The starting design is an 84-residue helical minibinder set against CheD, a probable chemoreceptor glutamine deamidase from Burkholderiales.

Target sequence: MPYSHAAQAGPCELLLQPGDYFVGGGGCRVRTLLGSCVSIVLWDPLRRIGAMSHFLLARRPAGCRQPSARYADDALALMATRLGALGVDLRRCEARIFGGADMFGRPPRAGLPRIGLENGECARQLLSERGIAVHGEHLFGSAYRVIVFEPGSGAVWLRHGGAGLVH

Starting binder: EEEEEFGEEEGLSPEEREREAREARRTLGEEFKAYARYVAKWFKRNKESPEETDYIFNYIKRRAERFGVYLSEAFFNKLRKQIN

Computed backbone of the complex, before any changes:
């Protein structure tokens, strides 16, 4: 059975919220919505097992020792551990990266953080450090994304550019 | 950004559109709160004036409203206390 921290959103569909991650095989679809957050999707075509994150920030704050999938490095480490326990060789996974939109705009003060950019760049760096090949990206821009991952097939559906939620 | 192929709600039922809107408000709400907290820590490290702090917090608040996210004044007051 697939392993998941996500709340189930409907029949055979799991919803990832910020700080959740999924590891498992087929049987359900895994959905998330991403503004400045980033998802790393990992898929093992040999075993037909995948993982999906929804991290909010690149790194834990200084002094925090509690790992959490809210942070990019922790999320990837947690997924890597669970995939390894299932016999997956991460070097053979296909990675995809989504999100990192600029939801906050350009504030009138230079030097303020660009969270979406930091998250997307951090995801690239973390995957490179582990030697995991990136097979696709859909990053940055100014609109949120909805993605749906099918672990059984490795397919990812994407909706991008929805109207703003002004009401 | 341009969504030439993704016209307004094509392929989504009214129920699906409403569900997506709820998901967006929840997720983007978390993101805007996280951004504001991050900015508050940055302001504390850099000893920013209360006037500059208020200006940026109002910017964040108004930006969030464009996505249907309404951050309370109580939320921002808590951050102001953390800066001081």
């Amino acid at each position: 059975m697939p392993y998941s921290h996500a709340a189930q959103a409907g029949p055979c569909e799991l919803l990832l919220q910020p700080g959740d991650y999924f590891v498992g095989g087929g049987g359900c679809r895994v959905r998330t919505l991403l503004g400045s957050c980033v998802s790393i999707v990992l898929w093992d075509p040999l075993r037909r097992i995948g993982a999906m994150s929804h991290f909010l920030l690149a790194r834990r704050p200084a002094g925090c020792r509690q790992p959490s999938a809210r942070y990019a490095d922790d999320a990837l480490a947690l997924m890597a551990t669970r995939l390894g326990a299932l016999g997956v060789d991460l070097r053979r996974c296909e990675a995809r990266i989504f999100g990192g939109a600029d939801m906050f705009g350009r504030p009138p003060r230079a030097g303020l953080p660009r969270i979406g950019l930091e998250n997307g760049e951090c995801a690239r760096q973390l995957l490179s450090e582990r030697g995991i090949a990136v097979h696709g990206e859909h990053l940055f821009g100014s609109a949120y994304r909805v993605i749906v991952f099918e672990p059984g097939s490795g397919a990812v559906w994407l909706r991008h550019g929805g109207a703003g939620l002004v009401h | 950004e341009e969504e030439e192929e993704f016209g307004e709600e094509e392929g989504l039922s009214p129920e699906e559109r409403e569900r997506e809107a709820r998901e967006a408000r929840r997720t983007l709400g978390e993101e805007f709160k996280a951004y504001a907290r991050y900015v508050a820590k940055w302001f504390k490290r850099n000893k920013e004036s209360p006037e500059e702090t208020d200006y940026i917090f109002n910017y964040i608040k108004r930006r969030a409203e464009r996505f249907g996210v309404y951050l309370s004044e109580a939320f921002f007051n808590k951050l102001r206390k953390q800066i001081n």

The binder's second helix runs across CheD's strands and past its Gly35–Cys37 loop. Together with the third helix, it also flanks a long CheD loop that includes Met103, Phe104, Pro108 and Arg109. Every structure and binding outcome here is predicted by computation, and none is measured. Each round edits the incumbent, the best design so far, and is judged against it.

## Round 1: Y35E+R66I

Binder Tyr35 rests on CheD's Phe104 and Ile115, while binder Arg66 makes a backbone hydrogen bond to CheD's Leu165. The pair of edits is predicted to weaken binding and is dropped. Glu35 keeps those neighbors and hydrogen-bonds to CheD's Ser36, but Ile66 loses the backbone bond and the binder shifts. A charge probably suits this greasy patch poorly, though either edit could be responsible.

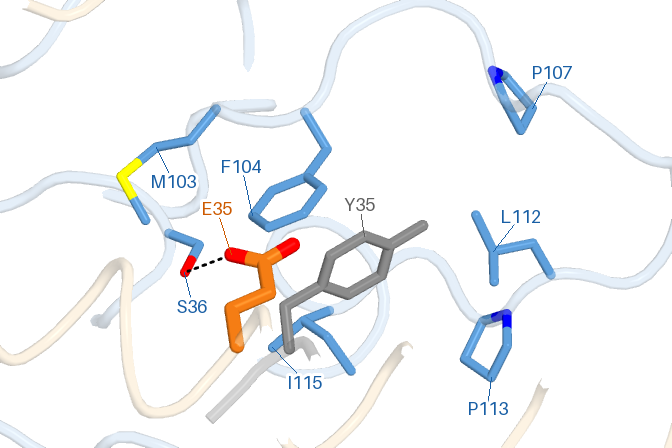
Y35E near CheD's Ser36, Phe104 and Ile115, with the old side chain gray, the new one orange and target residues blue. The close-ups each come from a single predicted structure, whose polar contacts are dashed; the text counts only contacts that most of the models share.

## Round 2: E1P

Glu1, at the binder's tip, has no lasting contact with the target. Predicted binding is essentially unchanged, so the incumbent stays. Proline finds no partner either.

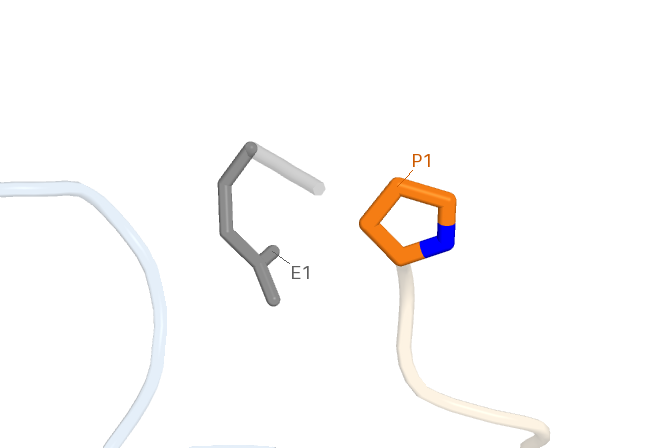
E1P, with the old binder overlaid on the new pose and no target residue near enough to draw.

## Round 3: E8S

Glu8, in the binder's first helix, makes no consistent contact with CheD. The edit leaves predicted binding about level and is not kept. Ser8 only grazes CheD's Arg159, probably too lightly to matter.

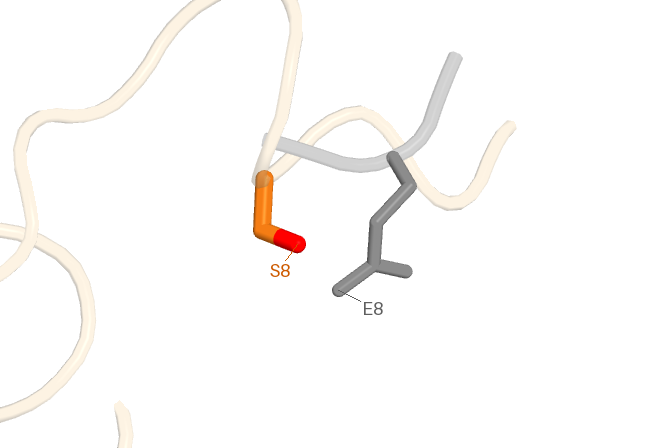
E8S, with the old binder overlaid on the new pose and no target residue within drawing range.

## Round 4: L28K+Y55W

Binder Leu28 leans on CheD's Met103, and binder Tyr55 on CheD's Pro108. Together the edits are predicted to weaken binding, and the incumbent stands. Trp55 stays on the proline, but Lys28 moves to CheD's Phe104. In the shifted pose, binder Tyr59 and Arg63 lose their hydrogen bonds to the target's Phe104 and Met103 backbone, respectively, although Arg63 finds a replacement at Phe104. Lysine's charge may unsettle this nonpolar spot, but its effect is not isolated.

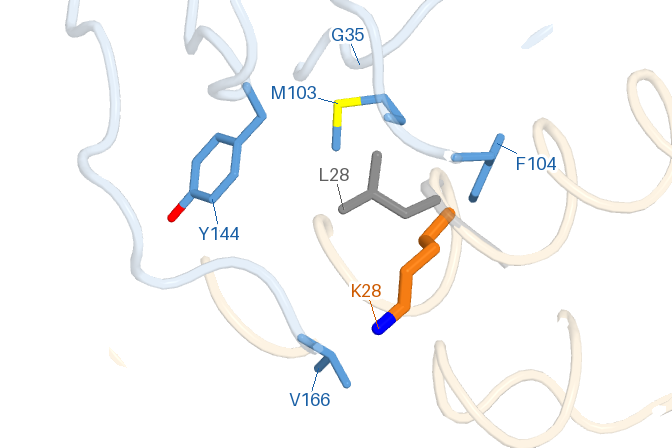
L28K beside CheD's Met103, Phe104 and Tyr144.

## Round 5: E1N

The binder's Glu1 has no stable partner on CheD. Asparagine makes no appreciable difference to predicted binding and is set aside. Like proline, it forms no lasting contact, suggesting that this end contributes little.

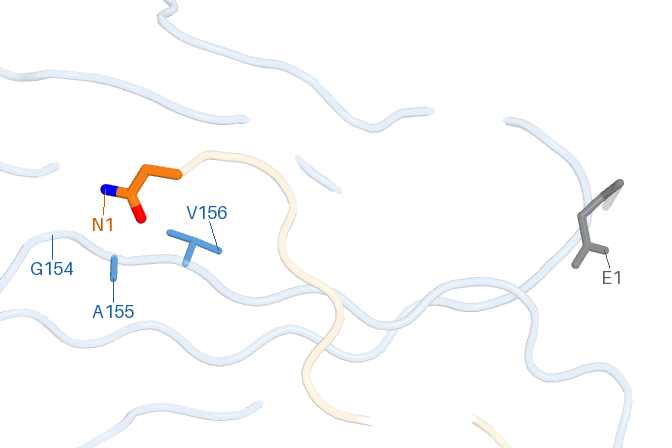
E1N, with the old binder overlaid on the new pose, near CheD's Gly154, Ala155 and Val156.

## Round 6: L28H

Leu28, in the binder's second helix, touches CheD's Met103. Histidine is predicted to strengthen binding, and this design becomes the incumbent. His28 keeps Met103 and also reaches CheD's Tyr144. As the pose adjusts, binder Thr27 gains a hydrogen bond to the backbone of CheD's Leu33, while binder Glu31 loses one to the Ser36 side chain. A flat, largely uncharged ring plausibly bridges the methionine and tyrosine better than leucine does.

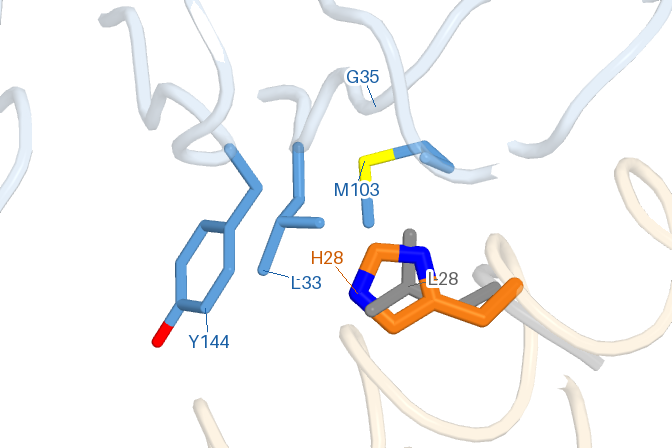
L28H among CheD's Leu33, Gly35, Met103 and Tyr144.

## Round 7: R37E+I56L

Binder Arg37 sits near the like charge of CheD's Arg70, and binder Ile56 lies against CheD's Pro108, Arg109 and Leu112. Predicted binding holds steady, and neither edit is kept. Glu37 removes the repulsion but scarcely reaches Arg70, while Leu56 retains Pro108 and Leu112. Reversing a charge may achieve little unless a close pair forms.

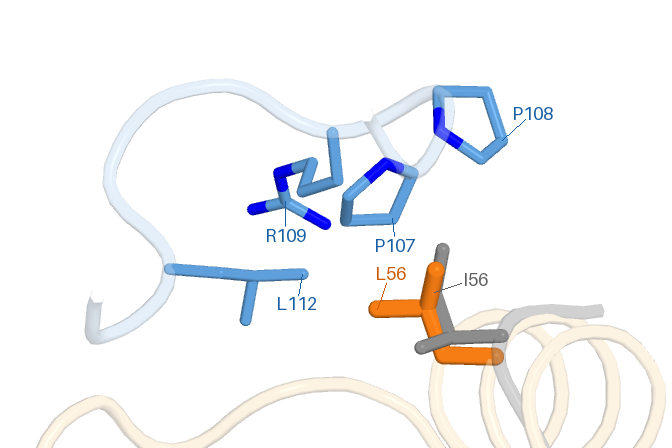
I56L beside CheD's Pro108, Arg109 and Leu112.

## Round 8: E23D+Y35V

Binder Glu23 forms a salt bridge with CheD's Arg31, and binder Tyr35 covers CheD's Phe104 and Ile115. This combination is predicted to weaken binding and is discarded. The shorter Asp23 loses the bridge. Val35 still meets the nonpolar patch, but the binder shifts. Lost reach at either position could explain the result.

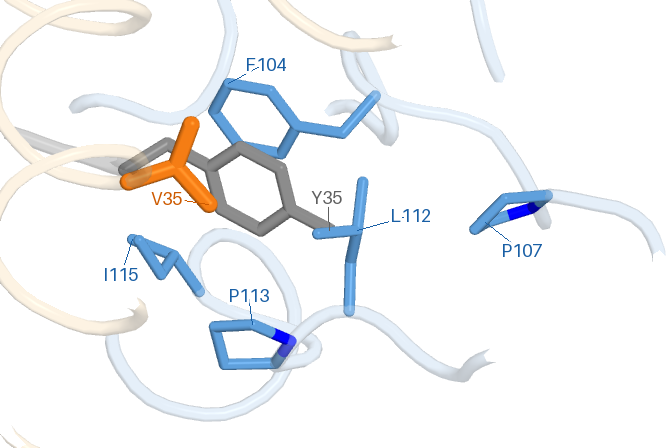
Y35V near CheD's Phe104, Pro113 and Ile115.

## Round 9: E3Y+T27W

Binder Glu3 has no regular partner, whereas binder Thr27 nestles against CheD's Pro18 and Leu33 and hydrogen-bonds to the Leu33 backbone. The edits are predicted to weaken binding greatly, so the incumbent remains. Tyr3 reaches CheD's Phe98 and His138, and Trp27 spreads from the target's Leu15 to His54 but gives up the hydrogen bond. Tryptophan may be too bulky here, though the edits cannot be separated. Touching more of the target is no guarantee of a better fit.

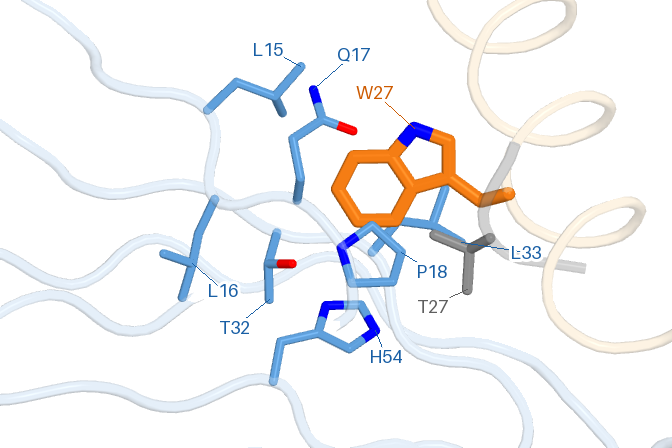
T27W among CheD's Leu15, Pro18, Leu33 and His54.

## Round 10: L12K+E23F

Binder Leu12 just brushes CheD's Arg159, while binder Glu23 pairs with CheD's Arg31. A large weakening of binding is predicted, and both edits are dropped. Lys12 has no settled contact. Phe23 lies along CheD's Leu15 to Gln17, the salt bridge is gone, and binder Glu20 loses its own links to the target's Arg31 and Tyr144. Disruption of this polar network is a likely cause, although Lys12 may contribute.

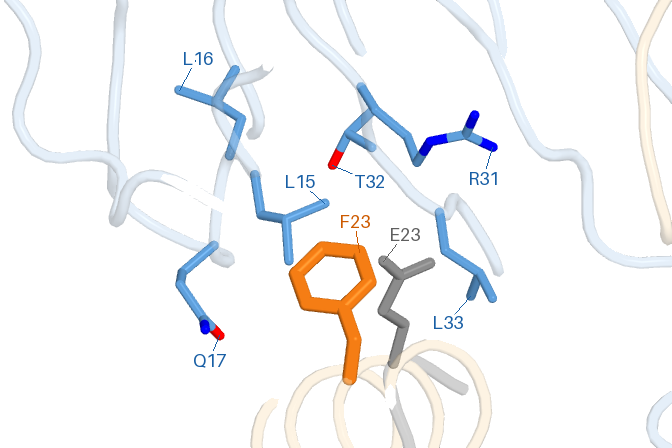
E23F near CheD's Leu15, Gln17 and Arg31.

## Round 11: E31K

Binder Glu31 hydrogen-bonds to the backbone of CheD's Gly35, Ser36 and Cys37. Lysine is predicted to weaken binding sharply and is rejected. The modelled binder has no reliable placement, so new contacts cannot be assigned. A carboxylate can accept hydrogen bonds from a loop's backbone NH groups and lysine's amine cannot, which probably costs the binder an anchor.

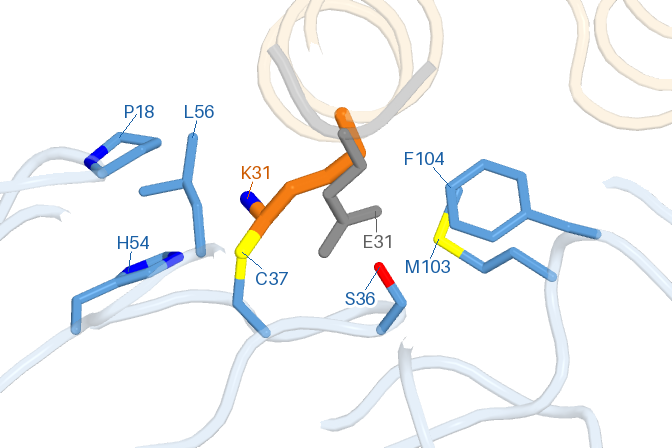
E31K near CheD's Ser36, Cys37 and His54.

## Round 12: Y38V+Y55R

Binder Tyr38 touches CheD's Leu57, Pro113 and Ile115 and hydrogen-bonds to its Glu118, while binder Tyr55 rests on CheD's Pro108. The pair is predicted to strengthen binding, and both edits pass into the new incumbent. Val38 keeps the nonpolar contacts without the hydrogen bond, and Arg55 adds a bond to the Pro108 backbone. Binder Glu31 and Ala34 now reach CheD's Leu56. The smaller valine may let the helix settle closer, but the gain belongs to the pair.

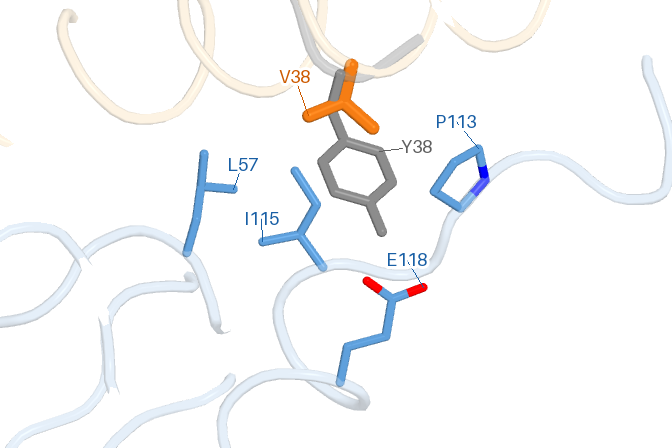
Y38V beside CheD's Leu57, Pro113, Ile115 and Glu118.

## Round 13: E31Y+F67V

Binder Glu31 grips the backbone of CheD's Gly35–Cys37 loop, and binder Phe67 presses on CheD's Met103. These edits are predicted to weaken binding severely and go no further. Tyr31 lies against the target's Ser36, Met103, Phe104 and Ile115 without the backbone bonds, Val67 hardly reaches Met103, and the pose moves. As with lysine, losing the carboxylate is a likely reason, though the smaller Val67 may add to the cost.

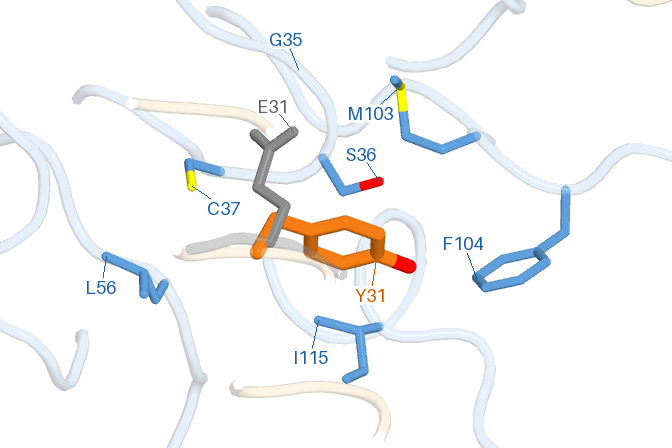
E31Y among CheD's Ser36, Met103, Phe104 and Ile115.

## Round 14: E30Q+R55N

Binder Glu30 touches CheD's Pro18 and forms a salt bridge with its Arg70, while binder Arg55 bonds to the target's Pro108 backbone. Little changes in predicted binding, and the incumbent is retained. Gln30 keeps Pro18 and hydrogen-bonds to Arg70, perhaps an adequate substitute. Asn55 only skims Pro108, hinting that the arginine's bond is dispensable.

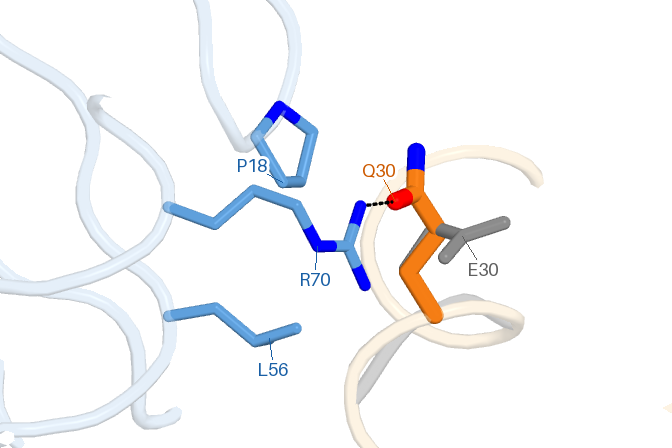
E30Q near CheD's Pro18, Leu56 and Arg70.

## Round 15: E48Y+R55N

Glu48, in a binder loop, pairs with CheD's Arg109, and binder Arg55 holds CheD's Pro108. The result is a near tie in predicted binding, so neither edit is adopted. Tyr48 lies against Arg109 and hydrogen-bonds to it, plausibly compensating for the salt bridge. Asn55 again makes only glancing contact.

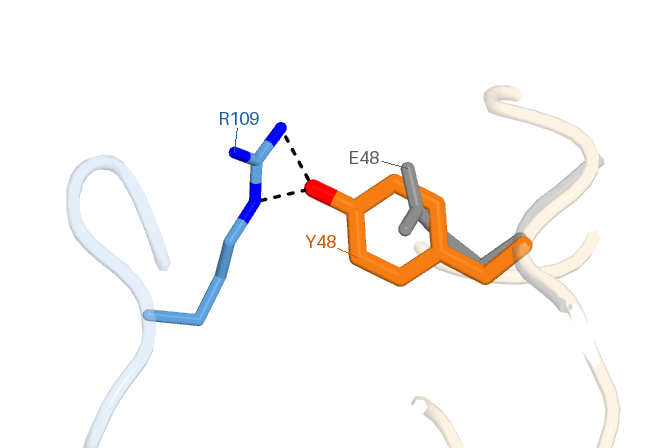
E48Y beside CheD's Arg109.

## Round 16: R19Q

Binder Arg19 forms a salt bridge with CheD's Glu13 but also lies against the positive Arg31 of the target. Glutamine leaves predicted binding much the same and is not carried forward. It merely brushes CheD's Leu15, so the lost attraction and the relieved repulsion may cancel.

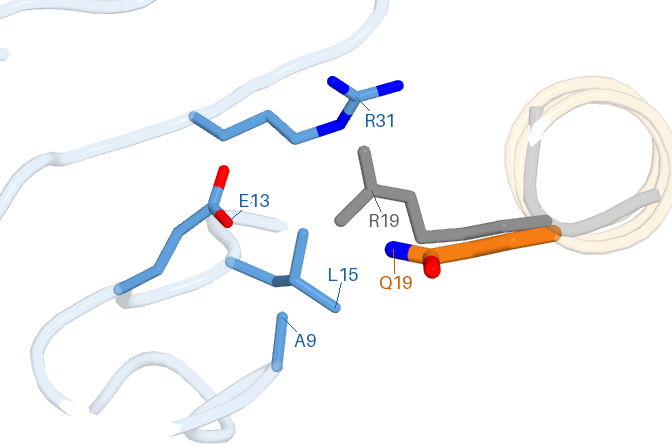
R19Q near CheD's Glu13, Leu15 and Arg31.

## Round 17: E52Y

Binder Glu52 lightly touches CheD's Pro108 and Arg109. No real change in binding is predicted, and the incumbent stays. Tyr52 leans on Arg109 and hydrogen-bonds to the Pro108 backbone, while binder Arg55 lets go of that proline. One contact seems simply to replace another.

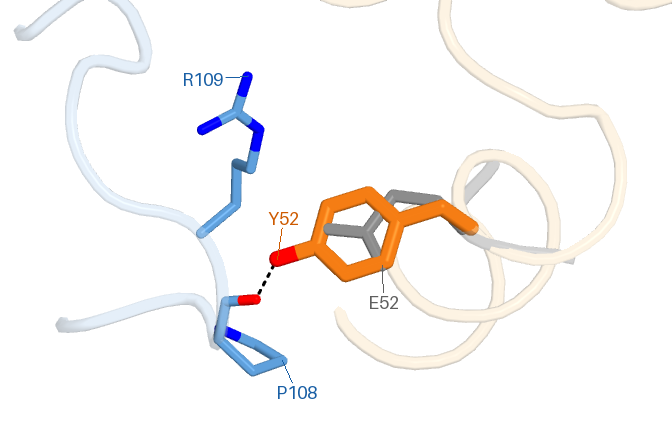
E52Y beside CheD's Pro108 and Arg109.

## The resulting design

The overall best design carries L28H+Y38V+Y55R. It is predicted to bind far more strongly than the starting design, with a confidently modelled interface.

Final binder: EEEEEFGEEEGLSPEEREREAREARRTHGEEFKAYARVVAKWFKRNKESPEETDRIFNYIKRRAERFGVYLSEAFFNKLRKQIN

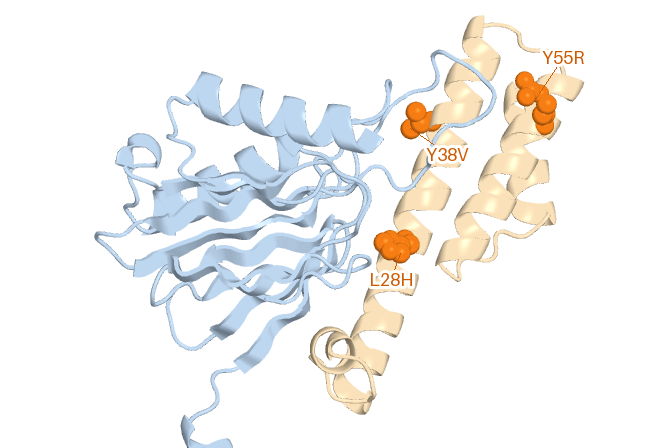
The final complex, with CheD pale blue, the binder pale orange and the side chains that differ from the start as orange spheres.

## What CheD wants from a binder

The predictions most clearly favor glutamate at binder position 31, facing the backbone of CheD's Gly35–Cys37 loop, and histidine at 28, spanning CheD's Met103 and Tyr144. With less certainty, because the edits came in pairs, they favor Glu23 within reach of CheD's Arg31, a small hydrogen-bonding Thr27, and an aromatic Tyr35 over CheD's Phe104 and Ile115. Compact, nonpolar Val38 is favored together with Arg55, although position 55 also appears to accept asparagine.

Binder Phe32, Trp42, Tyr59, Arg63 and Phe67 line the long target loop, and Glu20 pairs with CheD's Arg31 and Arg159, but their individual worth is untested. Positions 1, 8, 19, 30, 37, 48, 52 and 56 tolerate the substitutions tried. The predictions argue against replacing Glu31 and, more tentatively, against charges at 28 or 35 and large aromatic rings at 23 or 27.